Biochemist: The target is Immunity protein 8 from Actinomycetes: MRAVLRSAHSADVDLATYVPADPADDGVWVRLIVGPAGGPGEESFDVLVCTPLWLRRVVRVQGPRLGRHHLIVDPLDLPAAVEFLRDRIENLTAPTWNELGERIAHLGSWEFEDYRP

The starting antibody Fv, numbered sequentially along each chain, is: VH: DVQLQESGPSLVKPSQTLSLTCSVTGDSVARGGWSWIRKFPGNRLEYMGYVNDELQKFYNPSLKSRISITRDTSKNQYYLDLNSVTTEDTATYYCANDKLAYWGQGTLVTVSA VL: DIVLTQSPATLSVTPGNSVSLSCRASQSISKFLHWYQQKSHESPRLLIKAASRLVSGIPSRFSGSGSGTDFTLSINSVETEDFGMYFCQQDYKRPYTFGGGTKLEIK

Structural biologist: Every structure and binding outcome here is a computed prediction, not a measurement.

Biochemist: Heavy-chain Ala101 in CDR-H3 rests against target Tyr115. Which binds more strongly, Ala101Val or the starting design?

Structural biologist: Neither; they are predicted to be equivalent. Valine meets the same tyrosine, and its extra bulk apparently adds little.

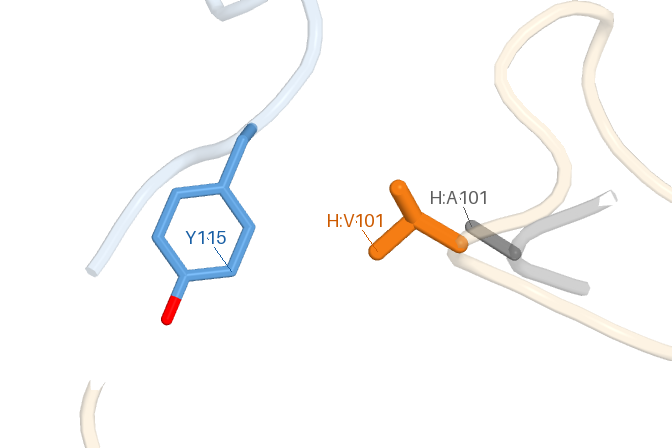
Heavy-chain Ala101Val is shown with target Tyr115, the old side chain gray, the new one orange and the target blue. In every panel, a dashed line is a polar contact in that particular model; the text goes by what most predictions agree on, which may be fewer bonds.

Biochemist: Heavy-chain Leu55 in CDR-H2 touches target Gln62. How does Leu55Met alter recognition?

Structural biologist: Predicted recognition is unchanged. Flexible methionine also reaches target Arg65, and heavy-chain Glu54 gains a backbone hydrogen bond to that arginine, without evident benefit.

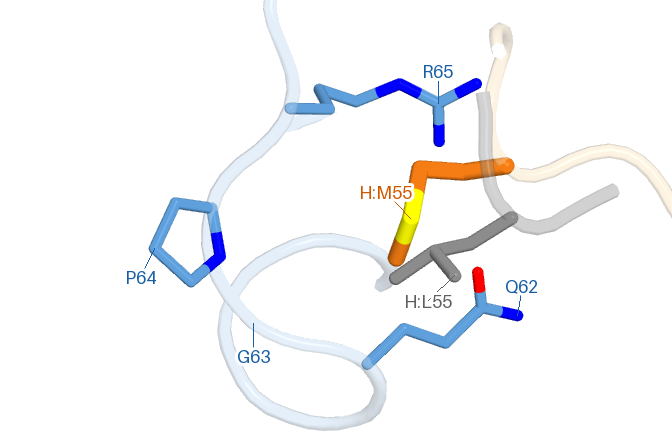
Heavy-chain Leu55Met is shown with target Gln62 and Arg65.

Biochemist: Light-chain Tyr92 in CDR-L3 lies against target His9. How does Tyr92Gln change affinity?

Structural biologist: It lowers predicted affinity. Glutamine keeps that contact and adds a hydrogen bond to His9, but probably cannot replace the broad aromatic face.

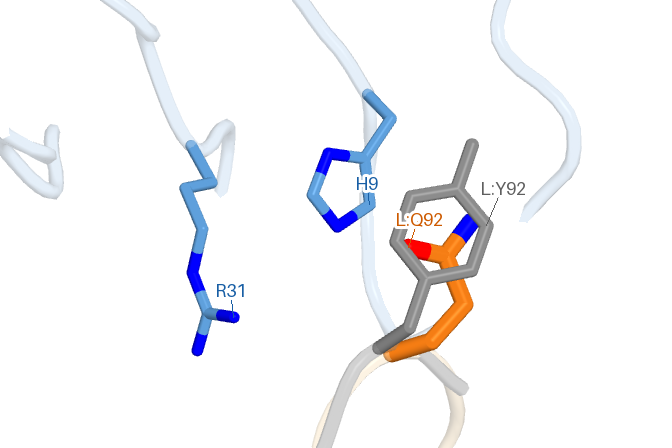
Light-chain Tyr92Gln is shown with target His9 and Arg31.

Biochemist: Light-chain Arg94 in CDR-L3 touches target Ala11, bonds to it backbone to backbone, and forms a salt bridge with target Asp12. How does Arg94Ile rank against the start?

Structural biologist: The start is predicted to bind far more strongly. The variant has no reliable pose, perhaps because a greasy side chain suits this polar spot poorly.

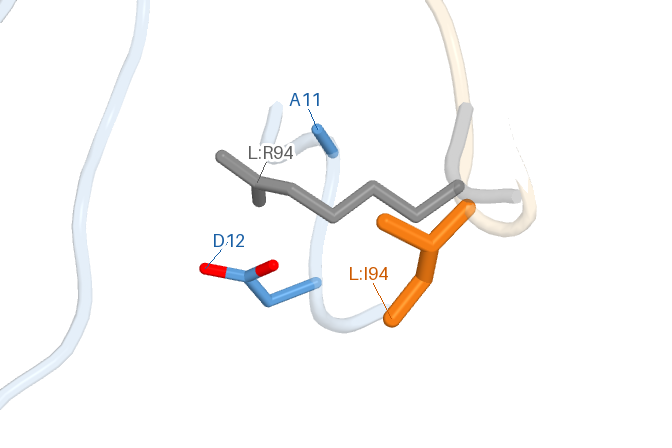
Light-chain Arg94Ile is shown with target Ala11 and Asp12.

Biochemist: Heavy-chain Asp53 in CDR-H2 only grazes target Gln62. What does Asp53Glu do to recognition?

Structural biologist: Modelled recognition stays about the same. The longer acid reaches target Arg68, but exposed salt bridges often contribute little, which may apply here.

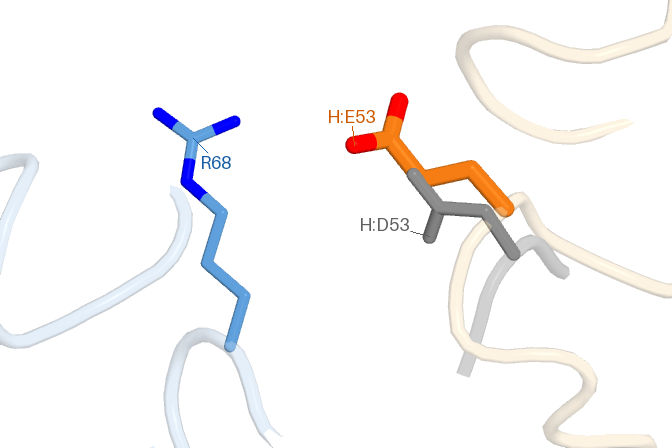
Heavy-chain Asp53Glu is shown with target Arg68.

Biochemist: Back at the leucine touching target Gln62, does heavy-chain Leu55Thr change affinity?

Structural biologist: Probably not, by the prediction. Threonine contacts target Val58, Gln62 and Arg65, with hydrogen bonds to the last two, which may merely replace bonds to water.

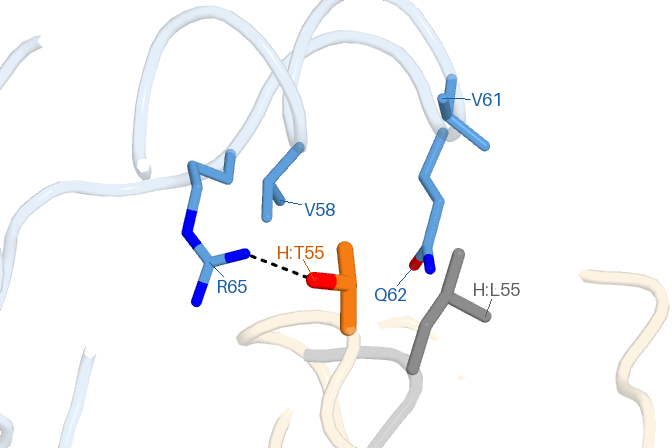
Heavy-chain Leu55Thr is shown with target Val58, Gln62 and Arg65.

Biochemist: Heavy-chain Leu55Gly removes that side chain beside target Gln62 altogether. Which binds more strongly, this design or the start?

Structural biologist: They are computed to be about equal, so the start remains the current lead. Glycine makes backbone hydrogen bonds with target Gln62 and Arg65, suggesting that the side chain is dispensable.

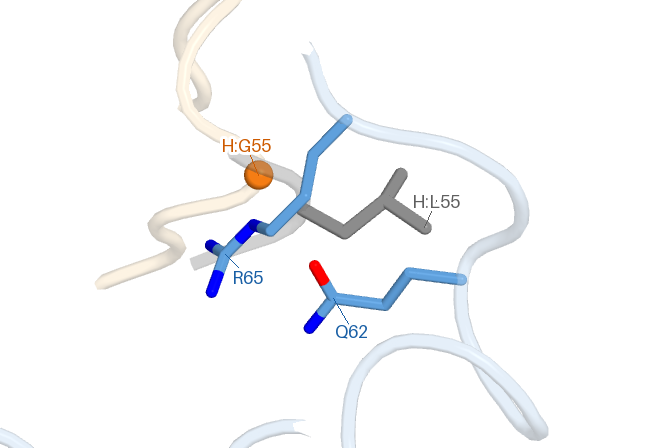
Heavy-chain Leu55Gly is shown with target Gln62 and Arg65.

Biochemist: Light-chain Val55 in CDR-L2 has no consistent target contact. How does Val55Glu alter recognition?

Structural biologist: Predicted recognition improves, and this becomes the current lead. Glutamate just brushes target Tyr115 and Pro117, while heavy-chain Leu55 gains contact with target Val61. These small changes don't clearly explain the gain.

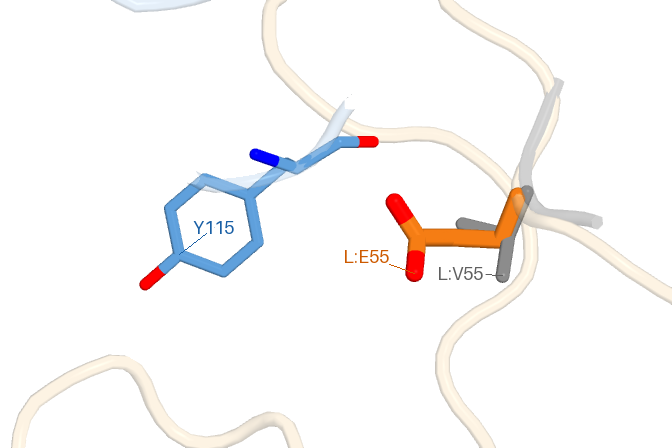
Light-chain Val55Glu is shown with target Tyr115.

Biochemist: Light-chain Tyr92His swaps the ring lying on target His9 for another. What happens to affinity?

Structural biologist: Predicted affinity falls sharply, and no dependable pose emerges. The smaller, more polar ring may be unable to reproduce tyrosine's packing.

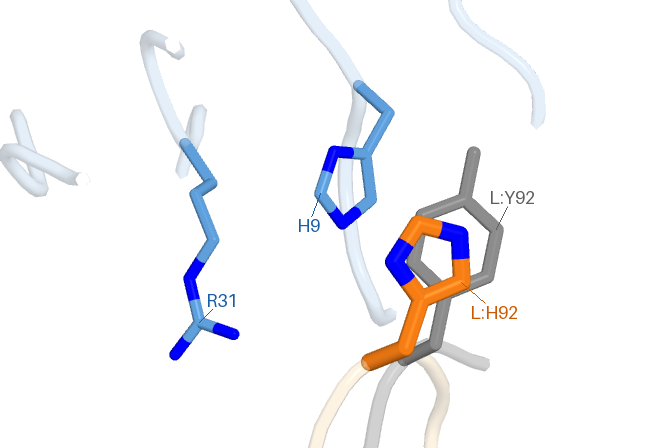
Light-chain Tyr92His is shown with target His9 and Arg31.

Biochemist: Light-chain Arg94 still bonds to target Ala11 and Asp12. How does Arg94Thr rank against the current lead?

Structural biologist: They look equivalent in the prediction, so arginine stays. Threonine loses the salt bridge but keeps the backbone pairing and adds a hydrogen bond to Ala11's backbone. Isoleucine's side chain cannot do that, so polarity may matter more than charge.

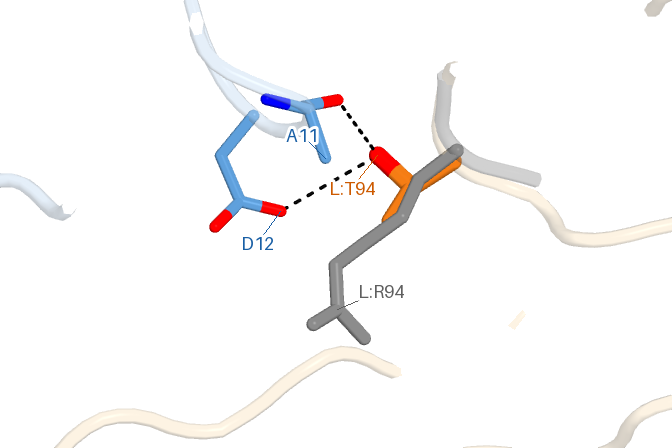
Light-chain Arg94Thr is shown with target Ala11 and Asp12.

Biochemist: Light-chain Phe32 in CDR-L1 nestles among target His9, Arg31, Ile33 and Ser44. How does Phe32Val affect recognition?

Structural biologist: Modelled recognition becomes much worse, and the antibody cannot be placed with confidence. Valine is probably too short to cover the patch beneath the ring.

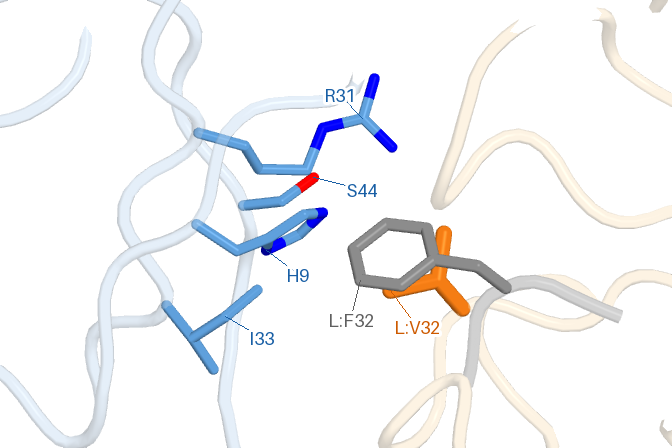
Light-chain Phe32Val is shown with target His9, Arg31, Ile33 and Ser44.

Biochemist: In the current lead, light-chain Tyr92 still rests on target His9. How does Tyr92Gln change affinity in this background?

Structural biologist: It is expected to lower it greatly. Glutamine again hydrogen-bonds to His9, while light-chain Ser56 loses contact with target Pro117. The polar bond seems a poor trade for the ring.

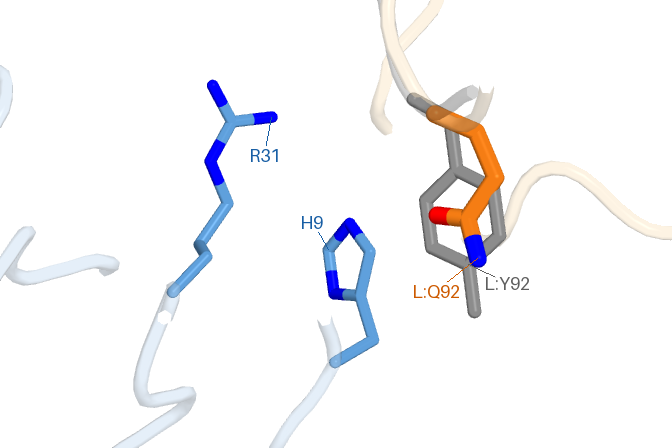
Light-chain Tyr92Gln is shown with target His9 and Arg31.

Biochemist: At that same contact with target His9, which binds more strongly, light-chain Tyr92Lys or the current lead?

Structural biologist: The current lead, by the prediction. Lysine still touches His9, but the pose shifts and contacts rearrange elsewhere. A flexible chain probably supports the histidine less well than a flat ring.

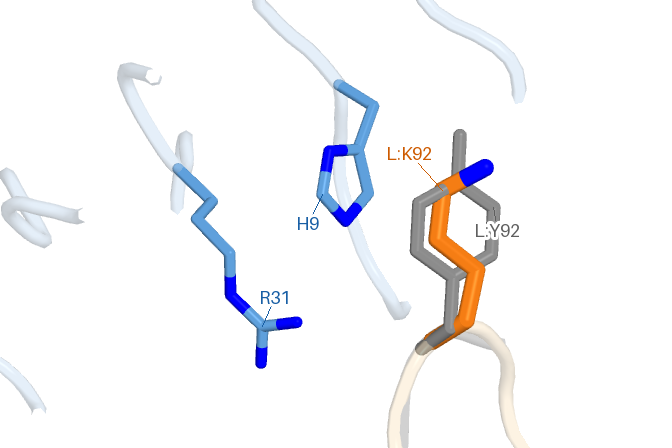
Light-chain Tyr92Lys is shown with target His9 and Arg31.

Biochemist: Heavy-chain Asp53 now skims target Gln62 and Arg65. With light-chain Glu55 present, how does heavy-chain Asp53Glu alter recognition?

Structural biologist: Predicted recognition improves, and the current lead now carries both replacements. Glutamate only skims the same residues, so the contacts leave the gain unexplained. Its earlier neutral result suggests that background matters.

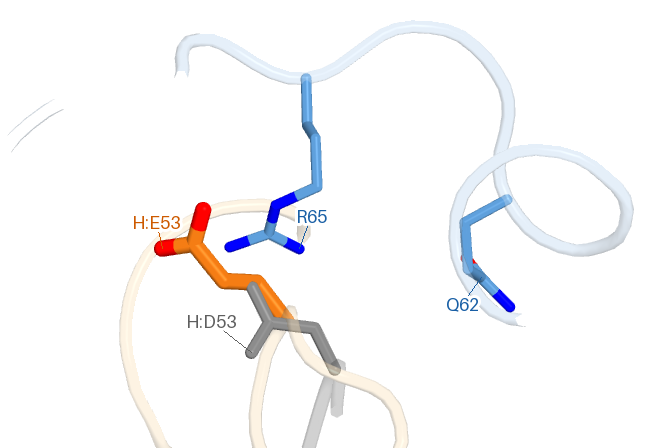
Heavy-chain Asp53Glu is shown with target Gln62 and Arg65.

Biochemist: Light-chain Arg53 in CDR-L2 leans on target Phe112. What does Arg53Leu do to affinity?

Structural biologist: Computed affinity drops steeply. Leucine finds no lasting contact, and the pose moves. It probably lacks the reach and charge for this aromatic, acidic patch, where arginine also pairs with target Glu111 in the starting design.

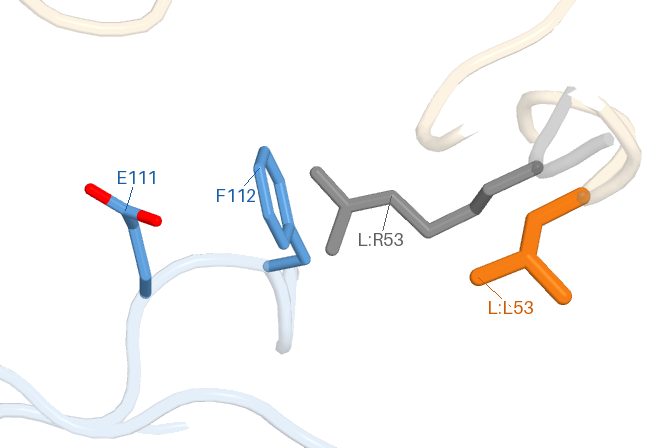
Light-chain Arg53Leu is shown with target Glu111 and Phe112.

Biochemist: Light-chain Arg53Gly replaces the same arginine on target Phe112. How does it rank?

Structural biologist: The current lead is predicted to bind far more strongly. Glycine also makes no stable contact, which points to the missing arginine as the problem in both designs.

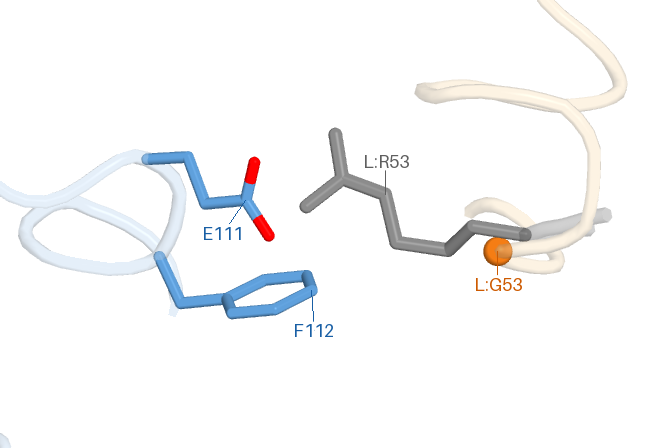
Light-chain Arg53Gly is shown with target Glu111 and Phe112.

Biochemist: Heavy-chain Glu54 in CDR-H2 contacts target Trp29, Leu48 and Trp54 and forms a salt bridge with target Arg65. How does Glu54Tyr alter recognition?

Structural biologist: Predicted recognition improves, making this the current lead. Tyrosine keeps those neighbours, adds target Val58, and trades the salt bridge for hydrogen bonds to target Arg65 and His70. A ring with a polar tip likely suits this largely hydrophobic pocket better than an acid.

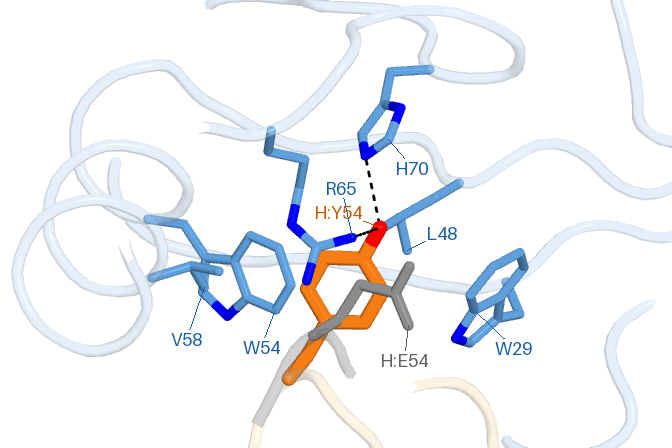
Heavy-chain Glu54Tyr is shown with target Trp29, Leu48, Trp54, Val58, Arg65 and His70.

Biochemist: Which design is best overall?

Structural biologist: The one combining heavy-chain Asp53Glu/Glu54Tyr with light-chain Val55Glu. It is predicted to bind far better than the start, with a confidently modelled interface. Its sequence is: VH: DVQLQESGPSLVKPSQTLSLTCSVTGDSVARGGWSWIRKFPGNRLEYMGYVNEYLQKFYNPSLKSRISITRDTSKNQYYLDLNSVTTEDTATYYCANDKLAYWGQGTLVTVSA VL: DIVLTQSPATLSVTPGNSVSLSCRASQSISKFLHWYQQKSHESPRLLIKAASRLESGIPSRFSGSGSGTDFTLSINSVETEDFGMYFCQQDYKRPYTFGGGTKLEIK

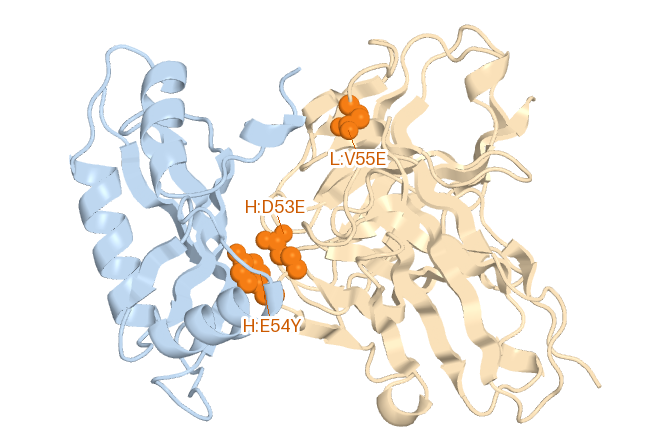
The final complex shows the target in pale blue, the antibody in pale orange and the replaced side chains as orange spheres.

Biochemist: What does this target want from a binder?

Structural biologist: The predictions favor three large aromatics: heavy-chain Tyr54 in the pocket around target Trp29 and Trp54, light-chain Phe32 over target Arg31 and Ile33, and light-chain Tyr92 against target His9. They also favor light-chain Arg53, which in the final design lies on target Phe112 and pairs with target Glu43 and Glu111.

Light-chain position 94 appears to need a polar residue, arginine or threonine, that preserves the backbone bond to target Ala11. Glutamate is favored at light-chain 55 and, alongside it, at heavy-chain 53, where it forms a salt bridge with target Arg65 in the final design. Heavy-chain 55 tolerates varied side chains.

The predictions argue against shrinking or removing those two light-chain rings, and against replacing either arginine with an aliphatic residue. An added hydrogen bond or salt bridge does not by itself promise stronger predicted binding.